# Designing a minibinder against a DUF2867 domain protein

The target, a DUF2867 domain-containing protein from Oryzomicrobium sp.: MPELTDRIPLASRLHGEQAAYSYRDSFTLPVRRGDLDAEGLMALFFATVPPWLSRLTALRNVLVRPFGLKTGTGPMLPIAPPFTVGQRIGLFRLLALDGREAVLGDDDRHLNFRISLLLDDNGGDGGTPALSASTLVRPHNRLGRIYLALVLPIHRLAVPAVTRRMAMLIDRAP

The starting design, a helical minibinder of 74 residues: DRKEDLLIAVWAALTVVVLKAARRGDDDDEEALEELVKKFRRFIENYGSNGKGFEHDLREFVEALLEFLERIAR

The predicted pose of the binder on its target:
């Protein structure tokens, strides 16, 4: 079971800006390997999206179009490297690939959000590597706050499941 | 599977209703909308935690959703 906190890991490039967001969570669990880079984390993230979440996202894109919320472009299918910063993948834009952290997100008139996937090797000595999936959201208006309230229960169900599957695959890699 | 289809259907129904109500901007809808979202959250929390009361939470949510739909239809 991933550990849930409301503070972004110190090792994350988002740590210093987390105060600008009204919603914050981070799911963390230990892994046995710390040698996967940011691009590998990206690939694992999209490979571990459960089918029900993909179906829900596709339906969401149809339903929210009349209300002016952004709809995704392209599928939520497993995506292979190489990735390019600025690339749009569904509802996400790839904002950073650096070291062992990938940052996804977008800004619009209703809300800004960020997702960080971080594999912290904890310096190697005495520390256990850890995988963290962190989320920051700042709604700008009532529709953004309501939409966030709609998505959060799904997010709280989905992210631990994705994070556990990513950790399992990290631990099984040769 | 069957539970995943139900999750998607519940979320879809709620999404349409909540967004339609949010576009209306009626202050009287705010408390009812917050209560509906709270019942949805409880349903999802028990769905994910393998909690007892899954069917009870679903019934509570569906009843609240139908009441809210009648409210915004007038």
């Amino acid at each position: 079971m991933p550990e849930l906190t409301d503070r972004i890991p110190l090792a994350s490039r988002l740590h210093g800006e987390q105060a600008a967001y009204s919603y914050r969570d981070s799911f963390t669990l230990p892994v046995r390997r710390g040698d996967l880079d940011a691009e590998g984390l990206m690939a694992l993230f999209f490979a571990t999206v459960p089918p029900w979440l993909s179906r829900l996202t596709a339906l969401r894109n149809v339903l929210v179009r009349p209300f002016g919320l952004k709809t995704g472009t392209g599928p939520m299918l497993p995506i292979a490297p190489p990735f390019t910063v600025g690339q749009r993948i569904g509802l996400f834009r790839l904002l950073a690939l650096d070291g062992r952290e990938a940052v996804l997100g977008d800004d619009d008139r209703h809300l800004n959000f960020r997702i960080s996937l971080l594999l912290d090797d904890n310096g190697g000595d005495g520390g256990t590597p850890a995988l963290s999936a962190s989320t920051l959201v700042r709604p700008h208006n009532r529709l953004g706050r309501i939409y966030l309230a709609l998505v959060l229960p799904i997010h709280r169900l989905a992210v631990p499941a994705v994070t556990r599957r990513m950790a399992m695959l990290i631990d099984r890699a040769p | 599977d069957r539970k995943e289809d139900l999750l998607i259907a519940v979320w879809a129904a709620l999404t349409v209703v909540v967004l339609k109500a949010a576009r209306r901007g009626d202050d009287d809808d705010e408390e009812a909308l917050e209560e509906l979202v709270k019942k949805f959250r409880r349903f999802i929390e028990n769905y994910g935690s393998n909690g007892k009361g899954f069917e009870h939470d679903l019934r509570e949510f569906v009843e609240a959703l139908l009441e809210f739909l009648e409210r915004i239809a007038r």

The site on the target is helical and largely hydrophobic. One stretch runs from Trp52 to Phe67 and another from Arg142 to Leu157, with arginines among the nonpolar side chains. The binder's first helix contacts both stretches, while its second helix lies along the later one.

Nothing here is measured: the structures are predictions, and each change in binding reflects how a computer model rates the variant's interface. Every round modifies the parent sequence, meaning the best design so far, and is compared with it.

## Round 1: Leu19Asn

Binder Leu19, on the first helix, sits among the target's Val64, Phe67, Leu69 and Leu143. What happens when it becomes asparagine?

Predicted affinity decreases sharply, and the parent sequence stays. The variant has no reliable modelled placement. Asparagine is close to leucine in size, but its amide needs hydrogen-bond partners, which these oily side chains are unlikely to supply.

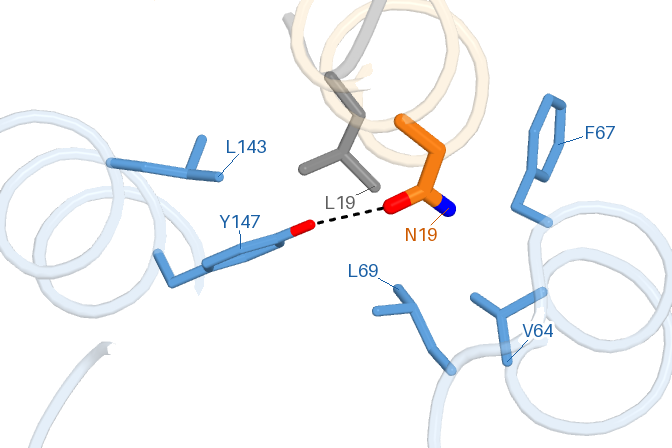
Leu19Asn near target Val64, Phe67, Leu69 and Leu143, with the old side chain gray, the new one orange and target residues blue. Dashes in these pictures mark polar contacts in a single prediction; the discussion ignores those that don't recur across predictions.

## Round 2: Leu7Pro + Ile8Leu + Ala22Gly

On the first helix, Leu7 contacts target Trp52 and Ile154, Ile8 meets Arg55 and Leu56, and Ala22 grazes Leu143 and Ile146. How does the binder respond to changing all three?

It is predicted to bind far more weakly, with an uncertain position on the target. Proline interrupts a helix's backbone hydrogen bonds and glycine adds flexibility, so the helix may suffer, though no single substitution can be blamed.

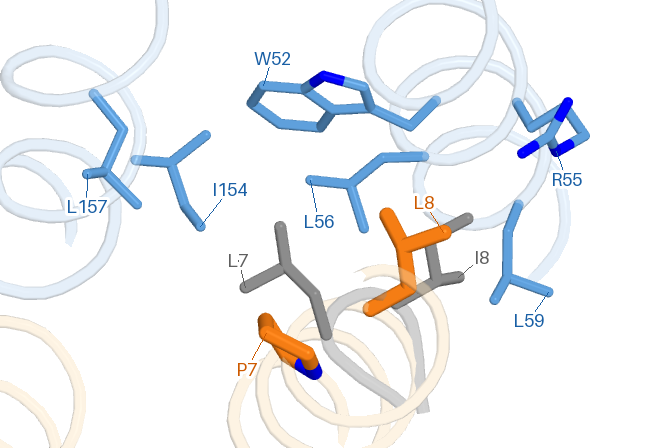
Leu7Pro and Ile8Leu, with target Trp52, Arg55, Leu56 and Ile154.

## Round 3: Glu4Asp + Leu19Met + Arg23Pro

Binder Glu4 rests against target Trp52, and Leu19 occupies the cluster around Phe67. Arg23 lies on Phe67 too and hydrogen-bonds to the backbone of Pro66. What do these substitutions do together?

The modelled interaction gets weaker, and the complex is too uncertain to read contacts from. Proline cannot donate arginine's hydrogen bond and may distort the helix, but the other substitutions could also contribute.

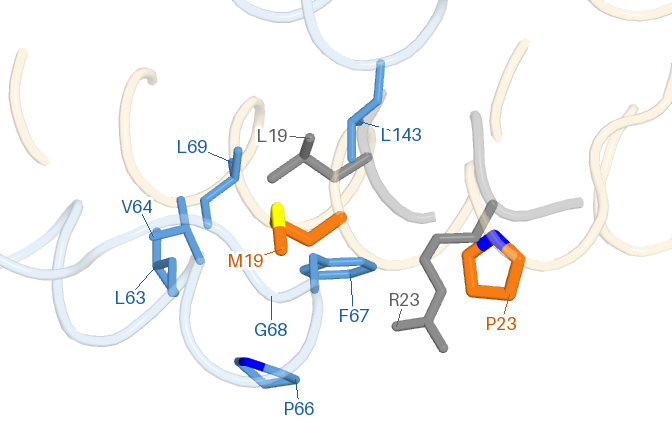
Leu19Met and Arg23Pro laid onto the earlier design's pose, near target Val64, Pro66, Phe67 and Leu143.

## Round 4: Glu30Asp

Glu30, on the binder's second helix, only brushes target Arg142. Does a shorter acid make a difference?

Predicted binding is about the same, so the parent sequence is retained. Asp30 forms a salt bridge with Arg142, as does binder Asp27, and binder Glu4 pairs with target Arg55. Such pairs may add little because exposed charges are already well served by water.

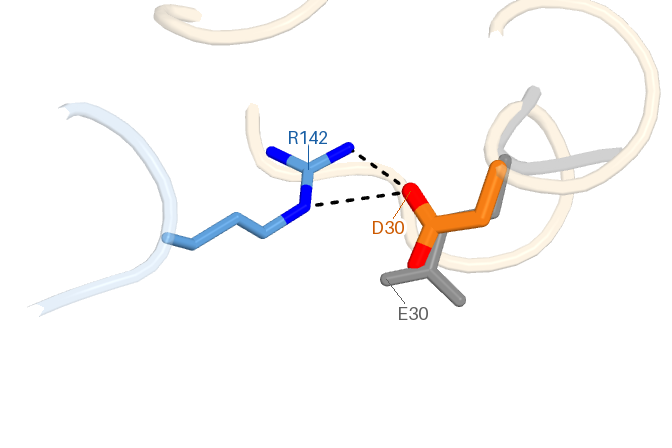
Glu30Asp beside target Arg142.

## Round 5: Glu4Gln + Lys20Ser + Tyr47Trp

Binder Glu4 contacts target Trp52, Lys20 leans on Phe67, and Tyr47, on the second helix, meets Leu157. What follows from removing two charges and enlarging the ring?

This variant is expected to be a weaker binder, and the model cannot place it with confidence. Serine lacks lysine's reach and tryptophan may fit differently from tyrosine, but the individual effects cannot be separated.

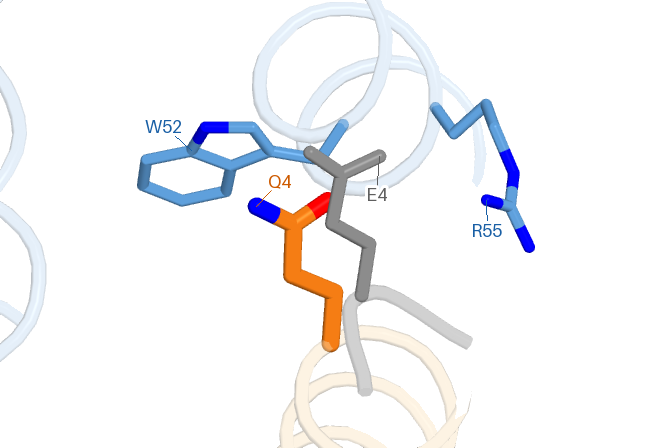
Glu4Gln with target Trp52 and Arg55.

## Round 6: Phe40Ala

From the binder's second helix, Phe40 presses against target Pro153 and Ile154. How does a methyl group compare with the ring?

Predicted affinity decreases, and no dependable arrangement of the complex emerges. Alanine is probably too small to cover this nonpolar patch.

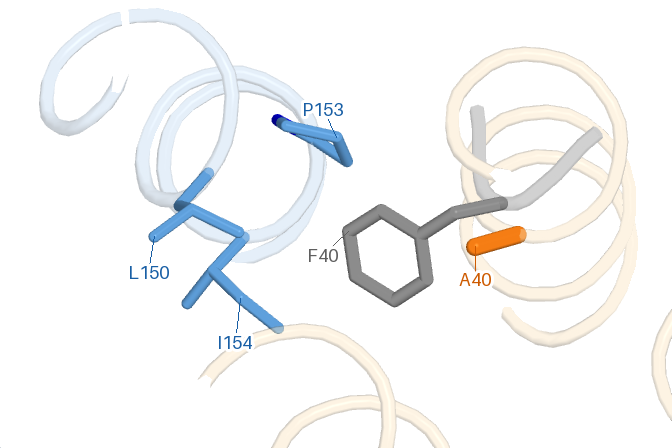
Phe40Ala near target Leu150, Pro153 and Ile154.

## Round 7: Phe40Met

What if the same ring, lying on target Pro153 and Ile154, gives way to a long, flexible hydrophobic chain?

Predicted binding is again weaker than for the parent sequence, and the placement is again doubtful. Since neither alanine nor methionine stands in for it, phenylalanine's broad, rigid shape seems to matter as well as its hydrophobicity.

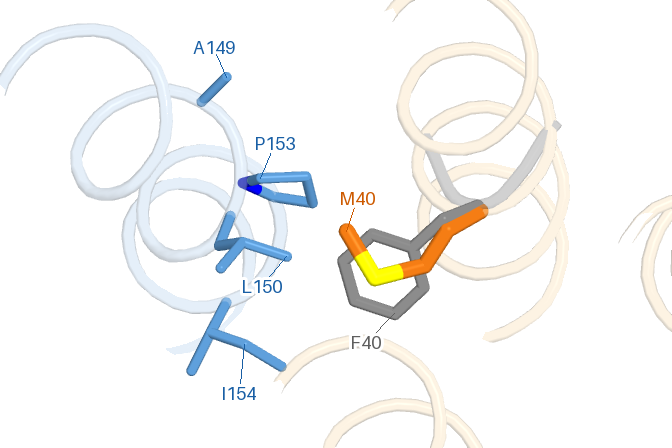
Phe40Met with target Ala149, Leu150, Pro153 and Ile154.

## Round 8: Val18Phe

Val18, on the binder's first helix, touches target Ile146 and Leu150. What does an aromatic ring do here?

The modelled interaction gets weaker. Phe18 keeps those neighbors and reaches Leu143 and Tyr147, while binder Glu30 meets Ile146. However, binder Thr15 shifts from target Leu150 to Leu63, Val16 loses Leu63, and Lys20 loses Phe67. The ring may nudge the helix out of position, so extra local contact comes at a cost elsewhere.

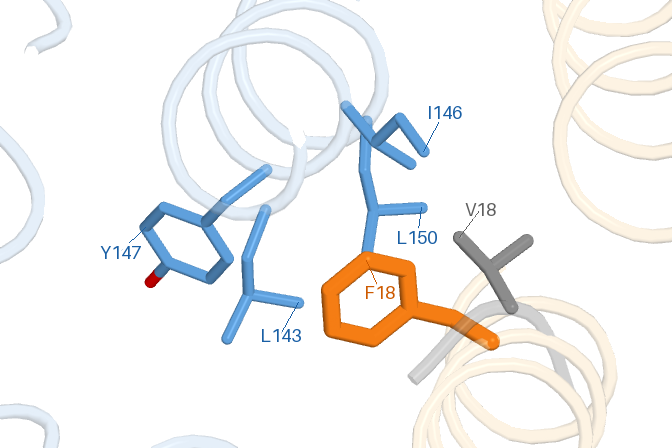
Val18Phe among target Leu143, Ile146, Tyr147 and Leu150.

## Round 9: Glu30Thr

Binder Glu30 makes only glancing contact with target Arg142. Does its charge matter?

Predicted affinity is essentially unchanged, and the parent sequence stands. Thr30 likewise just grazes Arg142, while binder Glu4 gains a salt bridge with target Arg55. With both aspartate and threonine tolerated, this position appears to contribute little.

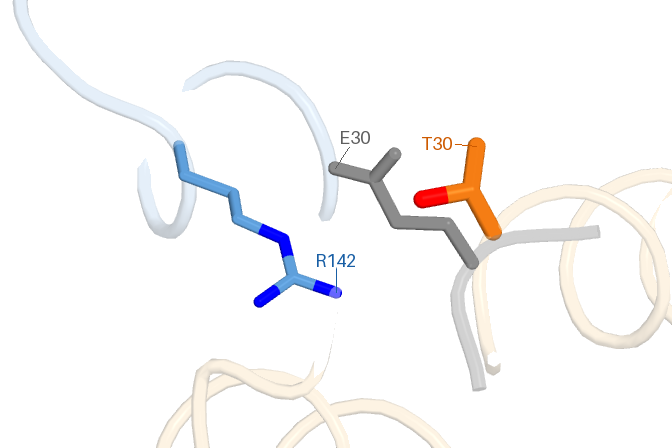
Glu30Thr next to target Arg142.

## Round 10: Tyr47Asp

Binder Tyr47 lies against target Leu157, at one end of the site. How does a small acid fare in its place?

The variant is predicted to bind much more weakly, and its docking is unresolved. Aspartate removes the aromatic surface and puts a charge near a leucine, either of which could explain the loss.

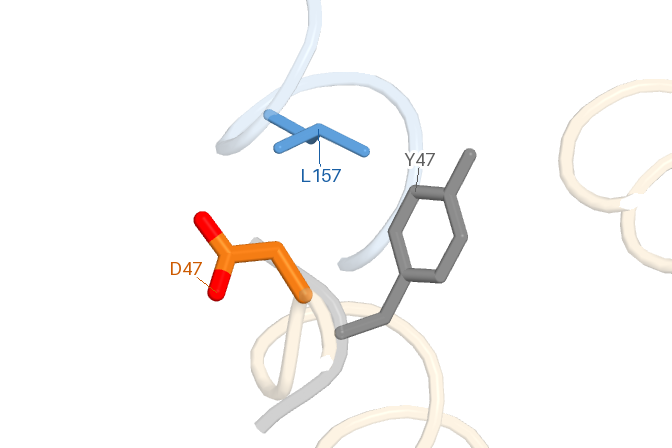
Tyr47Asp beside target Leu157.

## Round 11: Val37Leu

Val37, on the binder's second helix, contacts target Ala149. What comes of a slightly longer hydrophobic side chain?

Predicted affinity increases greatly, and this variant becomes the parent sequence. Leu37 touches both Ala149 and Leu150. Binder Leu19 also gains Leu150, and Ala22 forms a backbone hydrogen bond to target Arg142, though Val18 loses Ile146. Leucine probably fills space beside the small target alanine, and it also favors helices more than valine does.

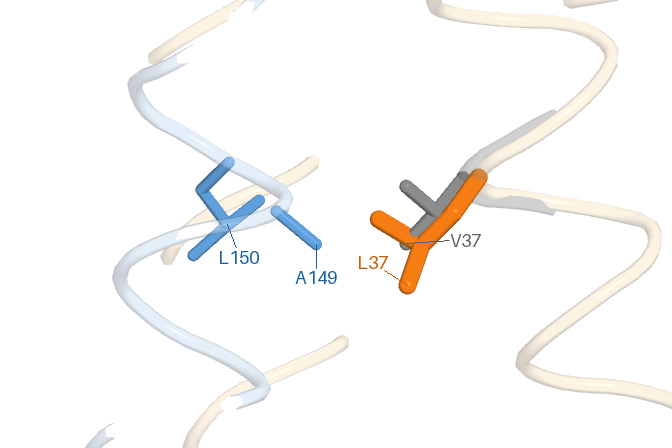
Val37Leu with target Ala149 and Leu150.

## Round 12: Asp5Leu + Arg23Leu + Leu37Gly

Binder Asp5 forms a salt bridge with target Arg55, Arg23 engages Pro66 and Phe67, and Leu37 covers Ala149 and Leu150. What is the effect of replacing all three?

Predicted binding is far weaker, with no trustworthy model of the complex. The new residues cannot supply the salt bridge, the side-chain hydrogen bond or the bulk at position 37. Any of these losses might be responsible.

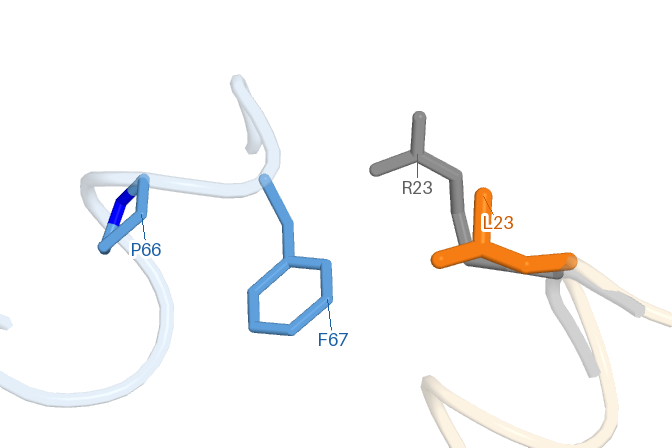
Arg23Leu near target Pro66 and Phe67.

## Round 13: Leu19Phe

In the current parent sequence, Leu19 contacts target Val64, Phe67 and Leu150. How does phenylalanine compare?

The modelled interaction is about as strong, so Leu19 stays. Phe19 keeps Phe67 and Leu150 and trades Val64 for Leu69, Leu143 and Tyr147, while binder Phe40 gains Leu150. Set beside the asparagine result, this suggests that the pocket needs a nonpolar occupant but gains nothing from extra bulk.

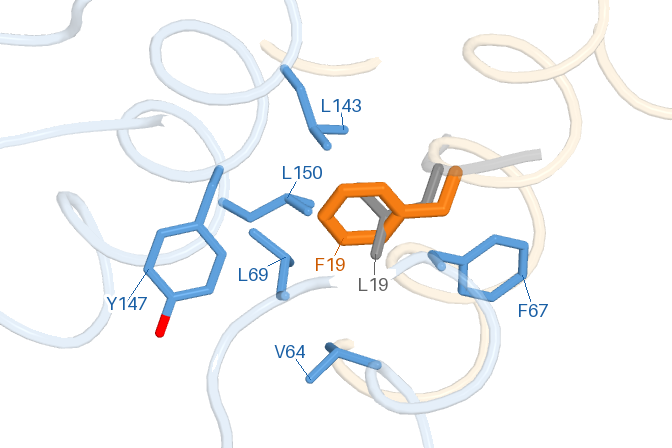
Leu19Phe among target Phe67, Leu69, Leu143, Tyr147 and Leu150.

## Round 14: Trp11Ala

Trp11, on the binder's first helix, contacts target Leu56, Arg60 and Ile154 and hydrogen-bonds to the backbone of Leu150. What happens with alanine instead?

The result is expected to be a much weaker binder. Ala11 reaches only Leu56. Binder Leu7 loses Ile154, and Val18 and Leu19 lose Leu150, although Phe40 gains it. Tryptophan appears to be an anchor, spanning both stretches of the site and positioning the rest of its helix.

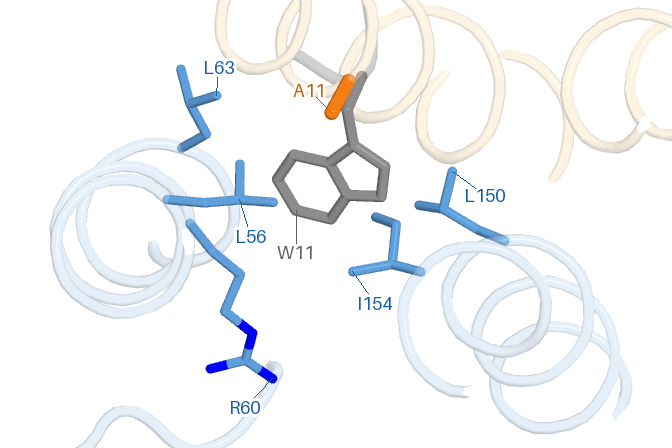
Trp11Ala with target Leu56, Arg60, Leu150 and Ile154.

## Round 15: Ala12Gly + Val16Arg + Asp57Ser

Binder Ala12 touches target Leu59 and Val16 touches Leu63, while Asp57, on the third helix, has no consistent target contact. How does this combination fare?

It is predicted to bind more tightly, and all three substitutions enter the parent sequence. Gly12 only skims Leu59 and Leu63, Arg16 keeps the contact with Leu63, and Ser57 still makes no lasting contact. Binder Thr15 gains Leu63, while Ile8 loses Leu56. Arginine's hydrocarbon stem may cover the leucine while its charge faces water, but the contacts do not clearly explain the gain, and no one substitution can take the credit.

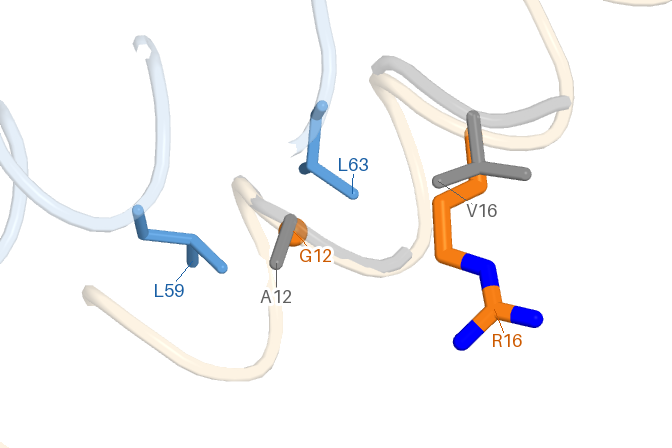
Ala12Gly and Val16Arg beside target Leu59 and Leu63.

## Round 16: Leu7Thr

Binder Leu7 nestles against target Trp52 and Ile154. What does a smaller, more polar residue do there?

Predicted affinity decreases, so Leu7 is kept. Thr7 makes only faint contact with either residue, even as binder Ile8 regains Leu56 and Ile44 gains Ile154. Threonine probably lacks the nonpolar reach to bridge the two.

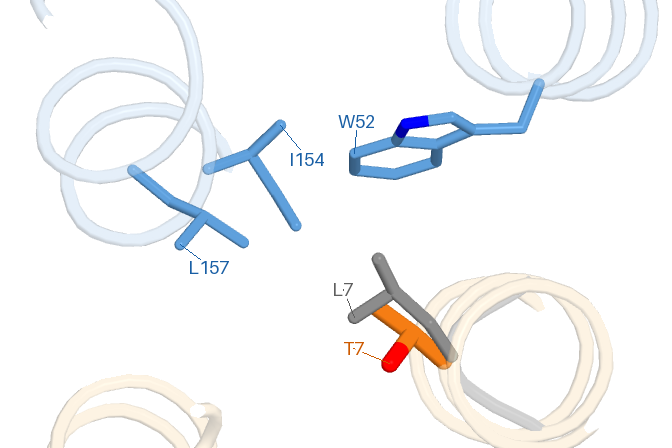
Leu7Thr near target Trp52, Ile154 and Leu157.

## The final design

The best design overall carries Ala12Gly + Val16Arg + Val37Leu + Asp57Ser. It is predicted to bind far more tightly than the starting design, and its interface is modelled with confidence.

Its sequence: DRKEDLLIAVWGALTRVVLKAARRGDDDDEEALEELLKKFRRFIENYGSNGKGFEHSLREFVEALLEFLERIAR

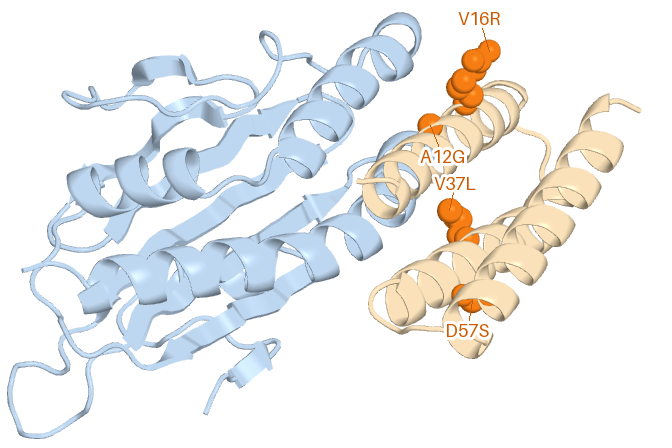
The whole final complex, with the target pale blue, the binder pale orange and side chains that differ from the start as orange spheres.

## What this target wants from a binder

The predictions favor well-fitted hydrophobic side chains on two binder helices. On the first, they favor tryptophan at position 11, for its bulk and its hydrogen bond to target Leu150, leucine at 7 against Trp52 and Ile154, and leucine or phenylalanine at 19 beside Phe67. On the second, they favor leucine at 37 against target Ala149, phenylalanine at 40 over Pro153 and Ile154, and tyrosine at 47 against Leu157.

Polar contacts have less support. Binder Asp5 and Arg23 keep theirs in the final model but are never changed alone, and position 30 accepts an acid or threonine with little predicted effect. Gly12, Arg16 and Ser57 are favored only as a set.

The predictions argue against polar replacements at binder positions 7, 19 and 47, against shrinking Trp11, against trading Phe40 for alanine or methionine, and against enlarging Val18 to phenylalanine. Proline in the first helix also looks risky, though it appears only alongside other substitutions.